Interviewer: The target is an HTH hxlR-type domain-containing protein: MTIACTTGQHSDHDVYAAQCPCRAMLDLLANKWSALAIGALEEGPLRFGELQRCLQGVSPKVLTQTLRRLETFGFLDRTVIPAVPLHVEYSLTELGRSAAVPLGQLRSWVEENVDRSAAVQPCAGD

The starting antibody Fv, with heavy and light chains each numbered sequentially, is: VH: QVQLVQSGAEVKKPGSSVKVSCKASGYTPDEALISWVRQAPGQGLEWMGRIFLPNDSTNYAQKFQGRVTITADKSTSTAYMELSSLRSEDTAVYYCARMELDPLTEELEDYWGQGTTVTVSS VL: QSVLTQPPSASGTPGQRVTISCSGSSSNIGRHGANWYQQLPGTAPKLLIYDNYDRIRGVPDRFSGSKSGTSASLAISGLQSEDEADYYCAANDSSLDADVFGGGIKLTVL

This is the structural model for those sequences.
Amino acid sequence: MTIACTTGQHSDHDVYAAQCPCRAMLDLLANKWSALAIGALEEGPLRFGELQRCLQGVSPKVLTQTLRRLETFGFLDRTVIPAVPLHVEYSLTELGRSAAVPLGQLRSWVEENVDRSAAVQPCAGD
Amino acid sequence: QVQLVQSGAEVKKPGSSVKVSCKASGYTPDEALISWVRQAPGQGLEWMGRIFLPNDSTNYAQKFQGRVTITADKSTSTAYMELSSLRSEDTAVYYCARMELDPLTEELEDYWGQGTTVTVSS
Amino acid sequence: QSVLTQPPSASGTPGQRVTISCSGSSSNIGRHGANWYQQLPGTAPKLLIYDNYDRIRGVPDRFSGSKSGTSASLAISGLQSEDEADYYCAANDSSLDADVFGGGIKLTVL
Repeated sequence: MTIACTTGQHSDHDVYAAQCPCRAMLDLLANKWSALAIGALEEGPLRFGELQRCLQGVSPKVLTQTLRRLETFGFLDRTVIPAVPLHVEYSLTELGRSAAVPLGQLRSWVEENVDRSAAVQPCAGD
Repeated sequence: QVQLVQSGAEVKKPGSSVKVSCKASGYTPDEALISWVRQAPGQGLEWMGRIFLPNDSTNYAQKFQGRVTITADKSTSTAYMELSSLRSEDTAVYYCARMELDPLTEELEDYWGQGTTVTVSS
Repeated sequence: QSVLTQPPSASGTPGQRVTISCSGSSSNIGRHGANWYQQLPGTAPKLLIYDNYDRIRGVPDRFSGSKSGTSASLAISGLQSEDEADYYCAANDSSLDADVFGGGIKLTVL
């Protein structure tokens, strides 16, 4: 089955093809919690609780699932620290740091342009 | 969900050894830390050492280095603390404490045994 | 003398807010933060607060922790008679390569 690329900048992989493995990576990185987690880790390792506090509104179960998927794809490392208190630290891999660049650009664009969207409510307090 | 049951009270002579057991029942995730803490009569808490179950690595307080051995038997979900060369000042209640991470939520859980009274008398 | 220093006692009346302090050093609280344990009379200790701020599941939110430099505090708001207990701060100490407890503080509810 031949799959056409609409961008003309296609490599060996085609994000527009439903069966391409790169679709799984895109699906993971397009998730808001994945994008926010990678962003929060840009400045260095964080403990699970620090990530949860940074990613306001995420449940522990959803955060754990997100971090485990990111680890599986090779975007971050999970380290268990055997001290009192027993805790885990998450840090970006080289691949994770490279993905943080385009995700950071998306975050900045959203922050700069949110007031230009007719569908989004203004921030509280005018 | 986890209960820790320790072995019974012991009366020992100076110079001997004591081995206290701590058995966990219920669901016991692999990522767990077992600590041993003692409390002499009328005194505060004193940390003795710990074992990290995934790799059996141990760490001991300097005061007990050379006298304490902490081990675990994963097949029976039991941890042990052995203290040798006992002295009267080793008379205390000995607690095991288990810290574990919830495998689904990464939340920290803390469990303590009931304590084991060890009396060292001459 | 304990590496972590706590006053020997504190008191309060029901409904009040009390703050329990713990003084450490750069090798323990300053670097690794503090944990807080409660020991009711005749019972084993239990962990209330870890990593300065985080409550163990089931601990009421009227218990809160904080850190300033090398010192930590446990605050109890809406004090209740069942809060009468010994309270211990604890921390990992990198210079000793060990965990350490404070001397404990007896909280009396009047």

Designer: All structures and binding effects discussed here are inferred by computation, not measured.

Interviewer: What does the first step, heavy L101R, do?

Designer: It comes out ahead in the prediction and becomes the reference, the design to beat. Leucine in this CDR-H3 position rests against target L86. Arginine hydrogen-bonds to that residue's backbone and also reaches target V88, so it probably helps by combining a long stem with a polar tip.

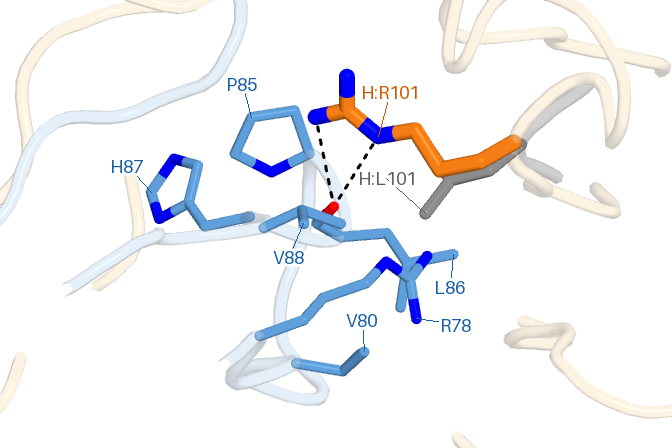
Heavy L101R near target L86, H87 and V88, with the old side chain gray, the new one orange and target residues blue. Here and below, any dashes link polar atoms that lie close in one sampled model; a bond that most other predictions lack is treated as absent in the text.

Interviewer: What about light D51Q, in CDR-L2?

Designer: That is predicted to be deleterious, so aspartate stays. It forms a salt bridge with target R47 and a hydrogen bond with H87. Glutamine touches both, plus target P85, but makes neither bond, which suggests that charge pairing matters more here than added contact.

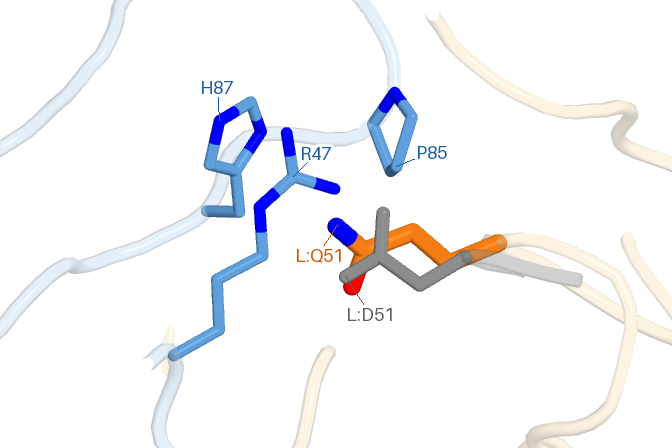
Light D51Q with target R47, P85 and H87.

Interviewer: And heavy R50L together with heavy M99I?

Designer: The pair is predicted to be beneficial, and both enter the reference. At heavy 50, in CDR-H2, leucine keeps contact with target A83 but gives up arginine's packing and backbone hydrogen bond at P82. At heavy 99, in CDR-H3, methionine spans target V84, P85 and L86, while isoleucine meets only P85. Elsewhere, the light H32 backbone gains a hydrogen bond to target R47, and light Y53 meets target R53. This step alone cannot divide the credit.

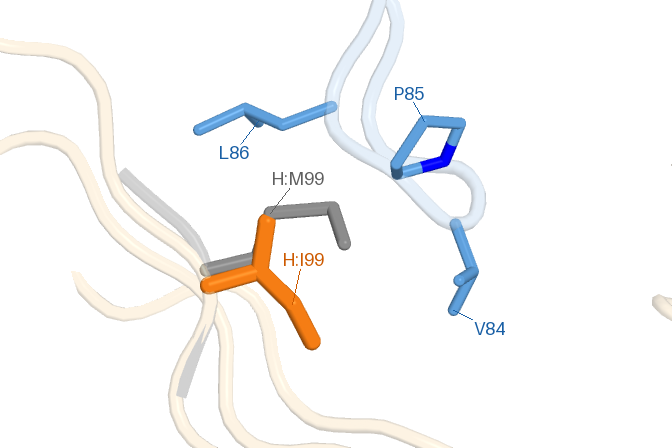
Heavy M99I with target V84, P85 and L86.

Interviewer: What happens with heavy L50R alone?

Designer: It comes out behind in the prediction, so leucine remains. Arginine regains its hydrogen bond to the target P82 backbone, but heavy I99 and light N35 lose target P85, and light H32 loses its bond to target R47. Leucine may let the neighbouring loops sit better. This supports heavy L50 without telling us whether M99I helps.

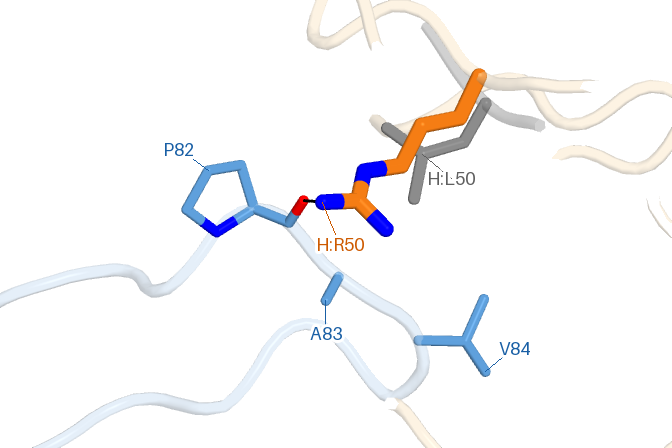
Heavy L50R with target P82, A83 and V84.

Interviewer: How does light Y50G, in the framework, fare?

Designer: It is predicted to be neutral, and the reference keeps tyrosine. Both residues only graze target P85, which may be why removing a whole aromatic ring matters so little.

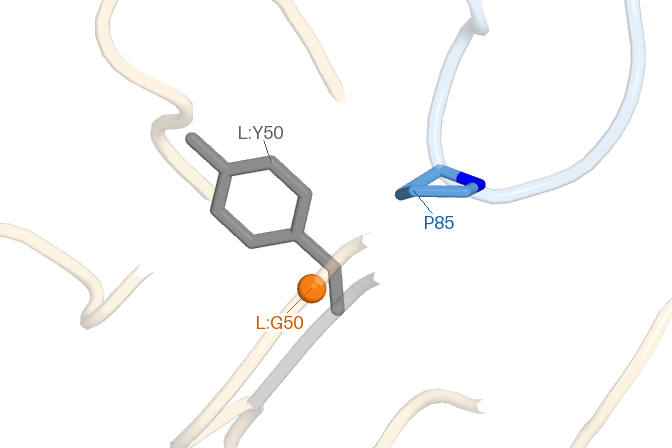
Light Y50G beside target P85.

Interviewer: What does heavy R101A do?

Designer: The prediction puts it behind, and arginine stays. Alanine hardly reaches target L86, losing both the backbone hydrogen bond and the contact with target V88. Arginine is thus favored over both leucine and alanine, plausibly because neither supplies those two interactions.

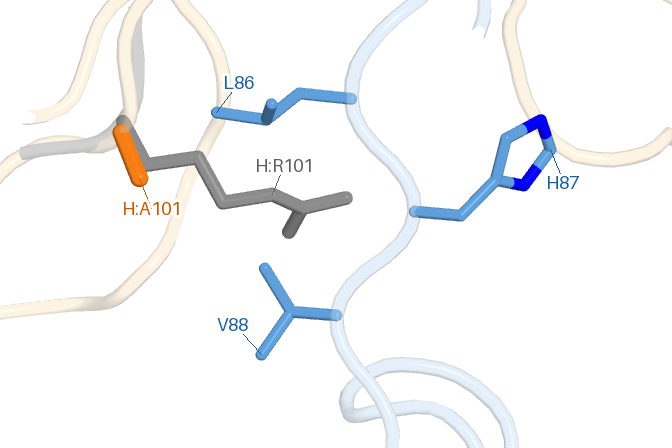
Heavy R101A with target L86, H87 and V88.

Interviewer: And light D99Y, in CDR-L3?

Designer: It comes out level in the prediction and is not carried forward. Aspartate lies against target V84 and hydrogen-bonds to its backbone, whereas tyrosine keeps only the packing. Light N92 picks up a bond to that backbone, which may compensate, although several other contacts shift too.

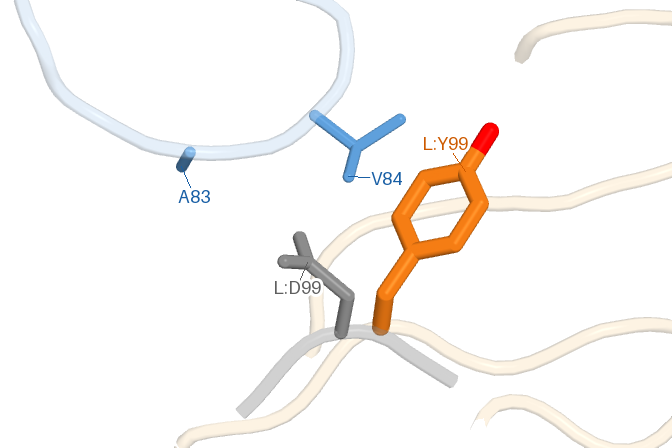
Light D99Y with target A83 and V84.

Interviewer: What about light N92W, in the same loop?

Designer: This mutation is predicted to be beneficial and joins the reference. Asparagine contacts only target A83, while tryptophan covers both A83 and V84. A broad ring seems to suit these small nonpolar side chains, enough to outweigh losses elsewhere, including the hydrogen bond from light D51 to target H87.

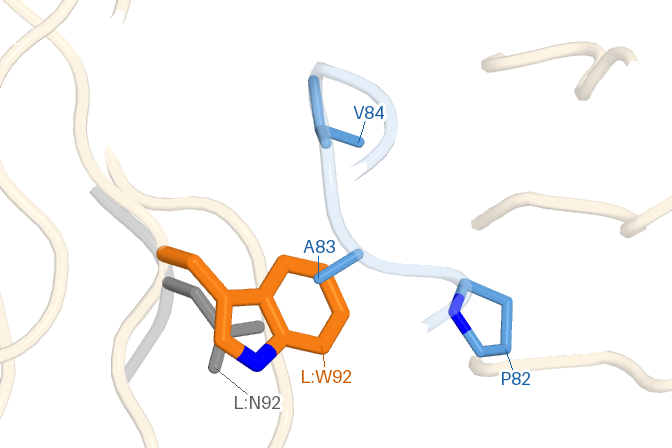
Light N92W with target P82, A83 and V84.

Interviewer: How does heavy F52D, in CDR-H2, compare?

Designer: It falls behind in the prediction, so phenylalanine is retained. The ring sits against target V80, P82 and L86, and aspartate keeps only P82. A short, charged side chain is probably a poor partner for this hydrophobic patch. Heavy R101 also ends up near target R78, where the two positive charges may repel.

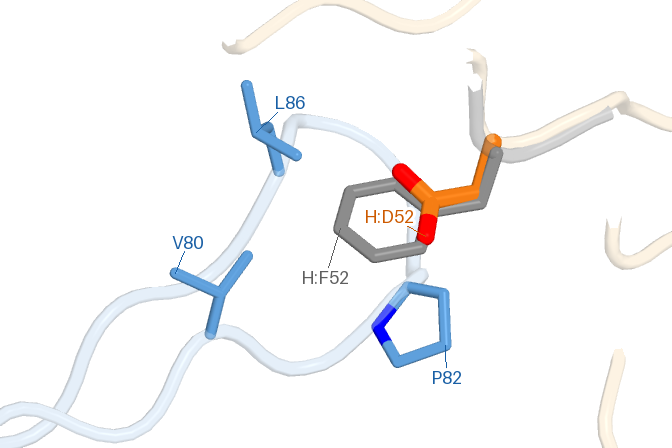
Heavy F52D with target V80, P82 and L86.

Interviewer: What about combining heavy N59V with light W92M?

Designer: Together they are predicted to be deleterious, and neither is kept. Heavy 59, in CDR-H2, only skims target P82 with either residue. At light 92, methionine gives up tryptophan's coverage of target A83 and V84 and just brushes A83. That loss is a plausible cause, but the step does not separate the two mutations.

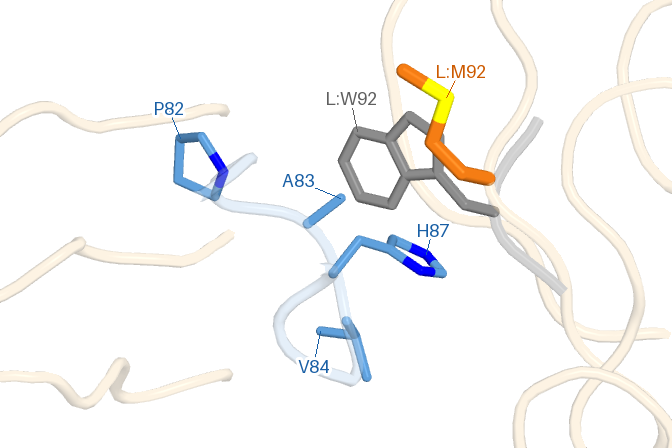
Light W92M with target P82, A83, V84 and H87.

Interviewer: And light D54T?

Designer: Threonine comes out behind in the prediction, leaving the reference unchanged. This CDR-L2 aspartate forms a salt bridge with target R53, on a helix. Threonine has no charge to offer and makes only glancing contact with target G49. As at light 51, an acid facing a target arginine appears to be worth keeping.

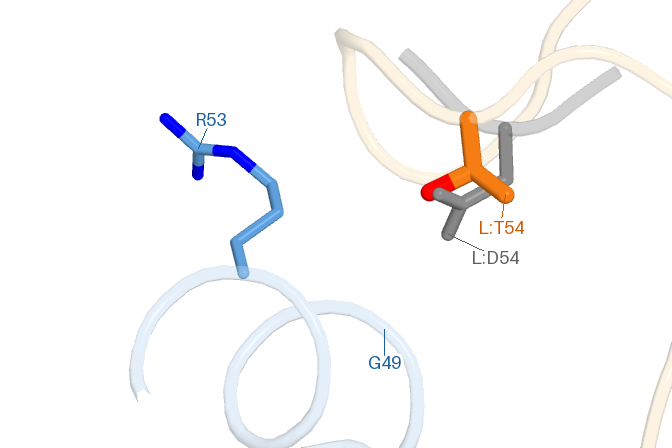
Light D54T with target G49 and R53.

Interviewer: What does heavy S35Y do, in CDR-H1?

Designer: It is predicted to be deleterious, so serine stays. Serine scarcely meets target V84, whereas tyrosine packs against it. Light Y50 also gains contact with target P85, and light D51 recovers its hydrogen bond to target H87. These gains do not explain the result.

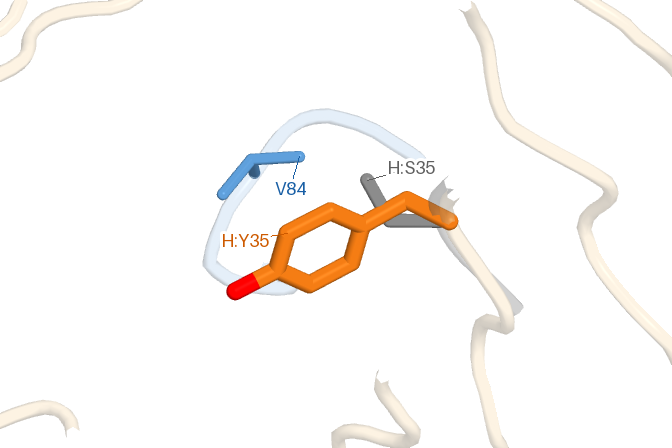
Heavy S35Y beside target V84.

Interviewer: How about heavy I99F?

Designer: Phenylalanine comes out ahead in the prediction and is taken into the reference. Where isoleucine touches only target P85, the ring lies against both V84 and P85. Heavy L33 also gains target P82 and A83, so the benefit may come from a closer fit along this whole target loop.

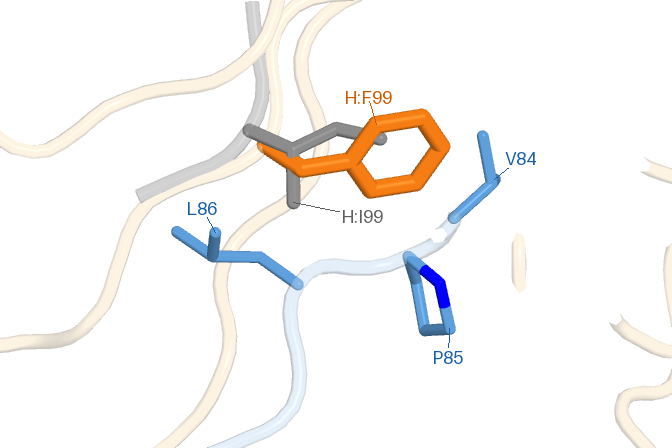
Heavy I99F with target V84, P85 and L86.

Interviewer: And heavy F99M?

Designer: That is predicted to be deleterious, and phenylalanine remains. Methionine also contacts target V84 and P85, so reaching both cannot be the whole explanation. Heavy L33, however, loses target P82 and A83. The rigid ring may support that neighbouring packing better than either methionine or isoleucine does in this setting.

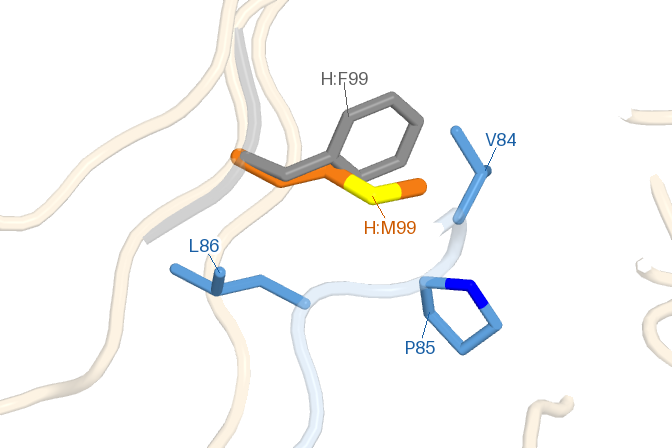
Heavy F99M with target V84, P85 and L86.

Interviewer: What happens with heavy L104S, in CDR-H3?

Designer: The mutation is predicted to be neutral, and the reference keeps leucine. Either side chain makes only marginal contact with target P60, K61 and T64, so there is probably little packing to lose when it becomes small and polar.

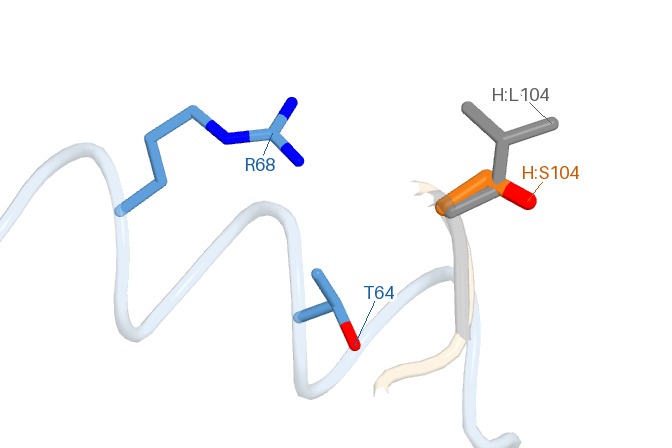
Heavy L104S with target T64 and R68.

Interviewer: Which design ranks highest overall?

Designer: It is the one carrying heavy R50L, M99F and L101R with light N92W: VH: QVQLVQSGAEVKKPGSSVKVSCKASGYTPDEALISWVRQAPGQGLEWMGLIFLPNDSTNYAQKFQGRVTITADKSTSTAYMELSSLRSEDTAVYYCARFERDPLTEELEDYWGQGTTVTVSS VL: QSVLTQPPSASGTPGQRVTISCSGSSSNIGRHGANWYQQLPGTAPKLLIYDNYDRIRGVPDRFSGSKSGTSASLAISGLQSEDEADYYCAAWDSSLDADVFGGGIKLTVL

It comes out far ahead of the start in the prediction, and its interface is modelled with confidence.

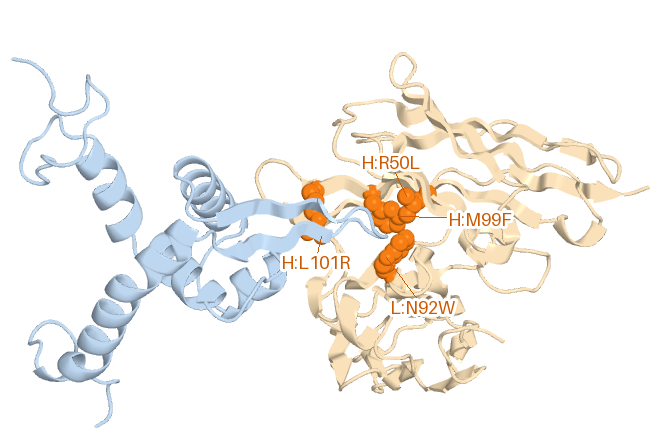
The whole final complex, with the target pale blue, the binder pale orange and side chains that differ from the start as orange spheres.

Interviewer: So what does this target want from a binder?

Designer: The predictions favor nonpolar, largely aromatic coverage of the target stretch from V80 to L86. Heavy F52 covers target V80, P82 and L86, heavy F99 covers V84 and P85, and light W92 covers A83 and V84, with heavy L33 alongside. Leucine is preferred to arginine at heavy 50, possibly through its effect on neighbouring contacts.

Around that core, they favor matched polar partners: arginine at heavy 101 for the target L86 backbone, and aspartates at light 51 and 54 for target R47 and R53. Heavy E31 and E106 also pair with target R78 in the model, although no step tests them. Light 50, light 99 and heavy 104 each tolerate the one substitution tried.

The predictions argue against removing the charge at light 51 or 54, putting aspartate at heavy 52, shortening heavy 101, trading the heavy 99 ring for methionine or isoleucine, or placing tyrosine at heavy 35, even though it adds contacts.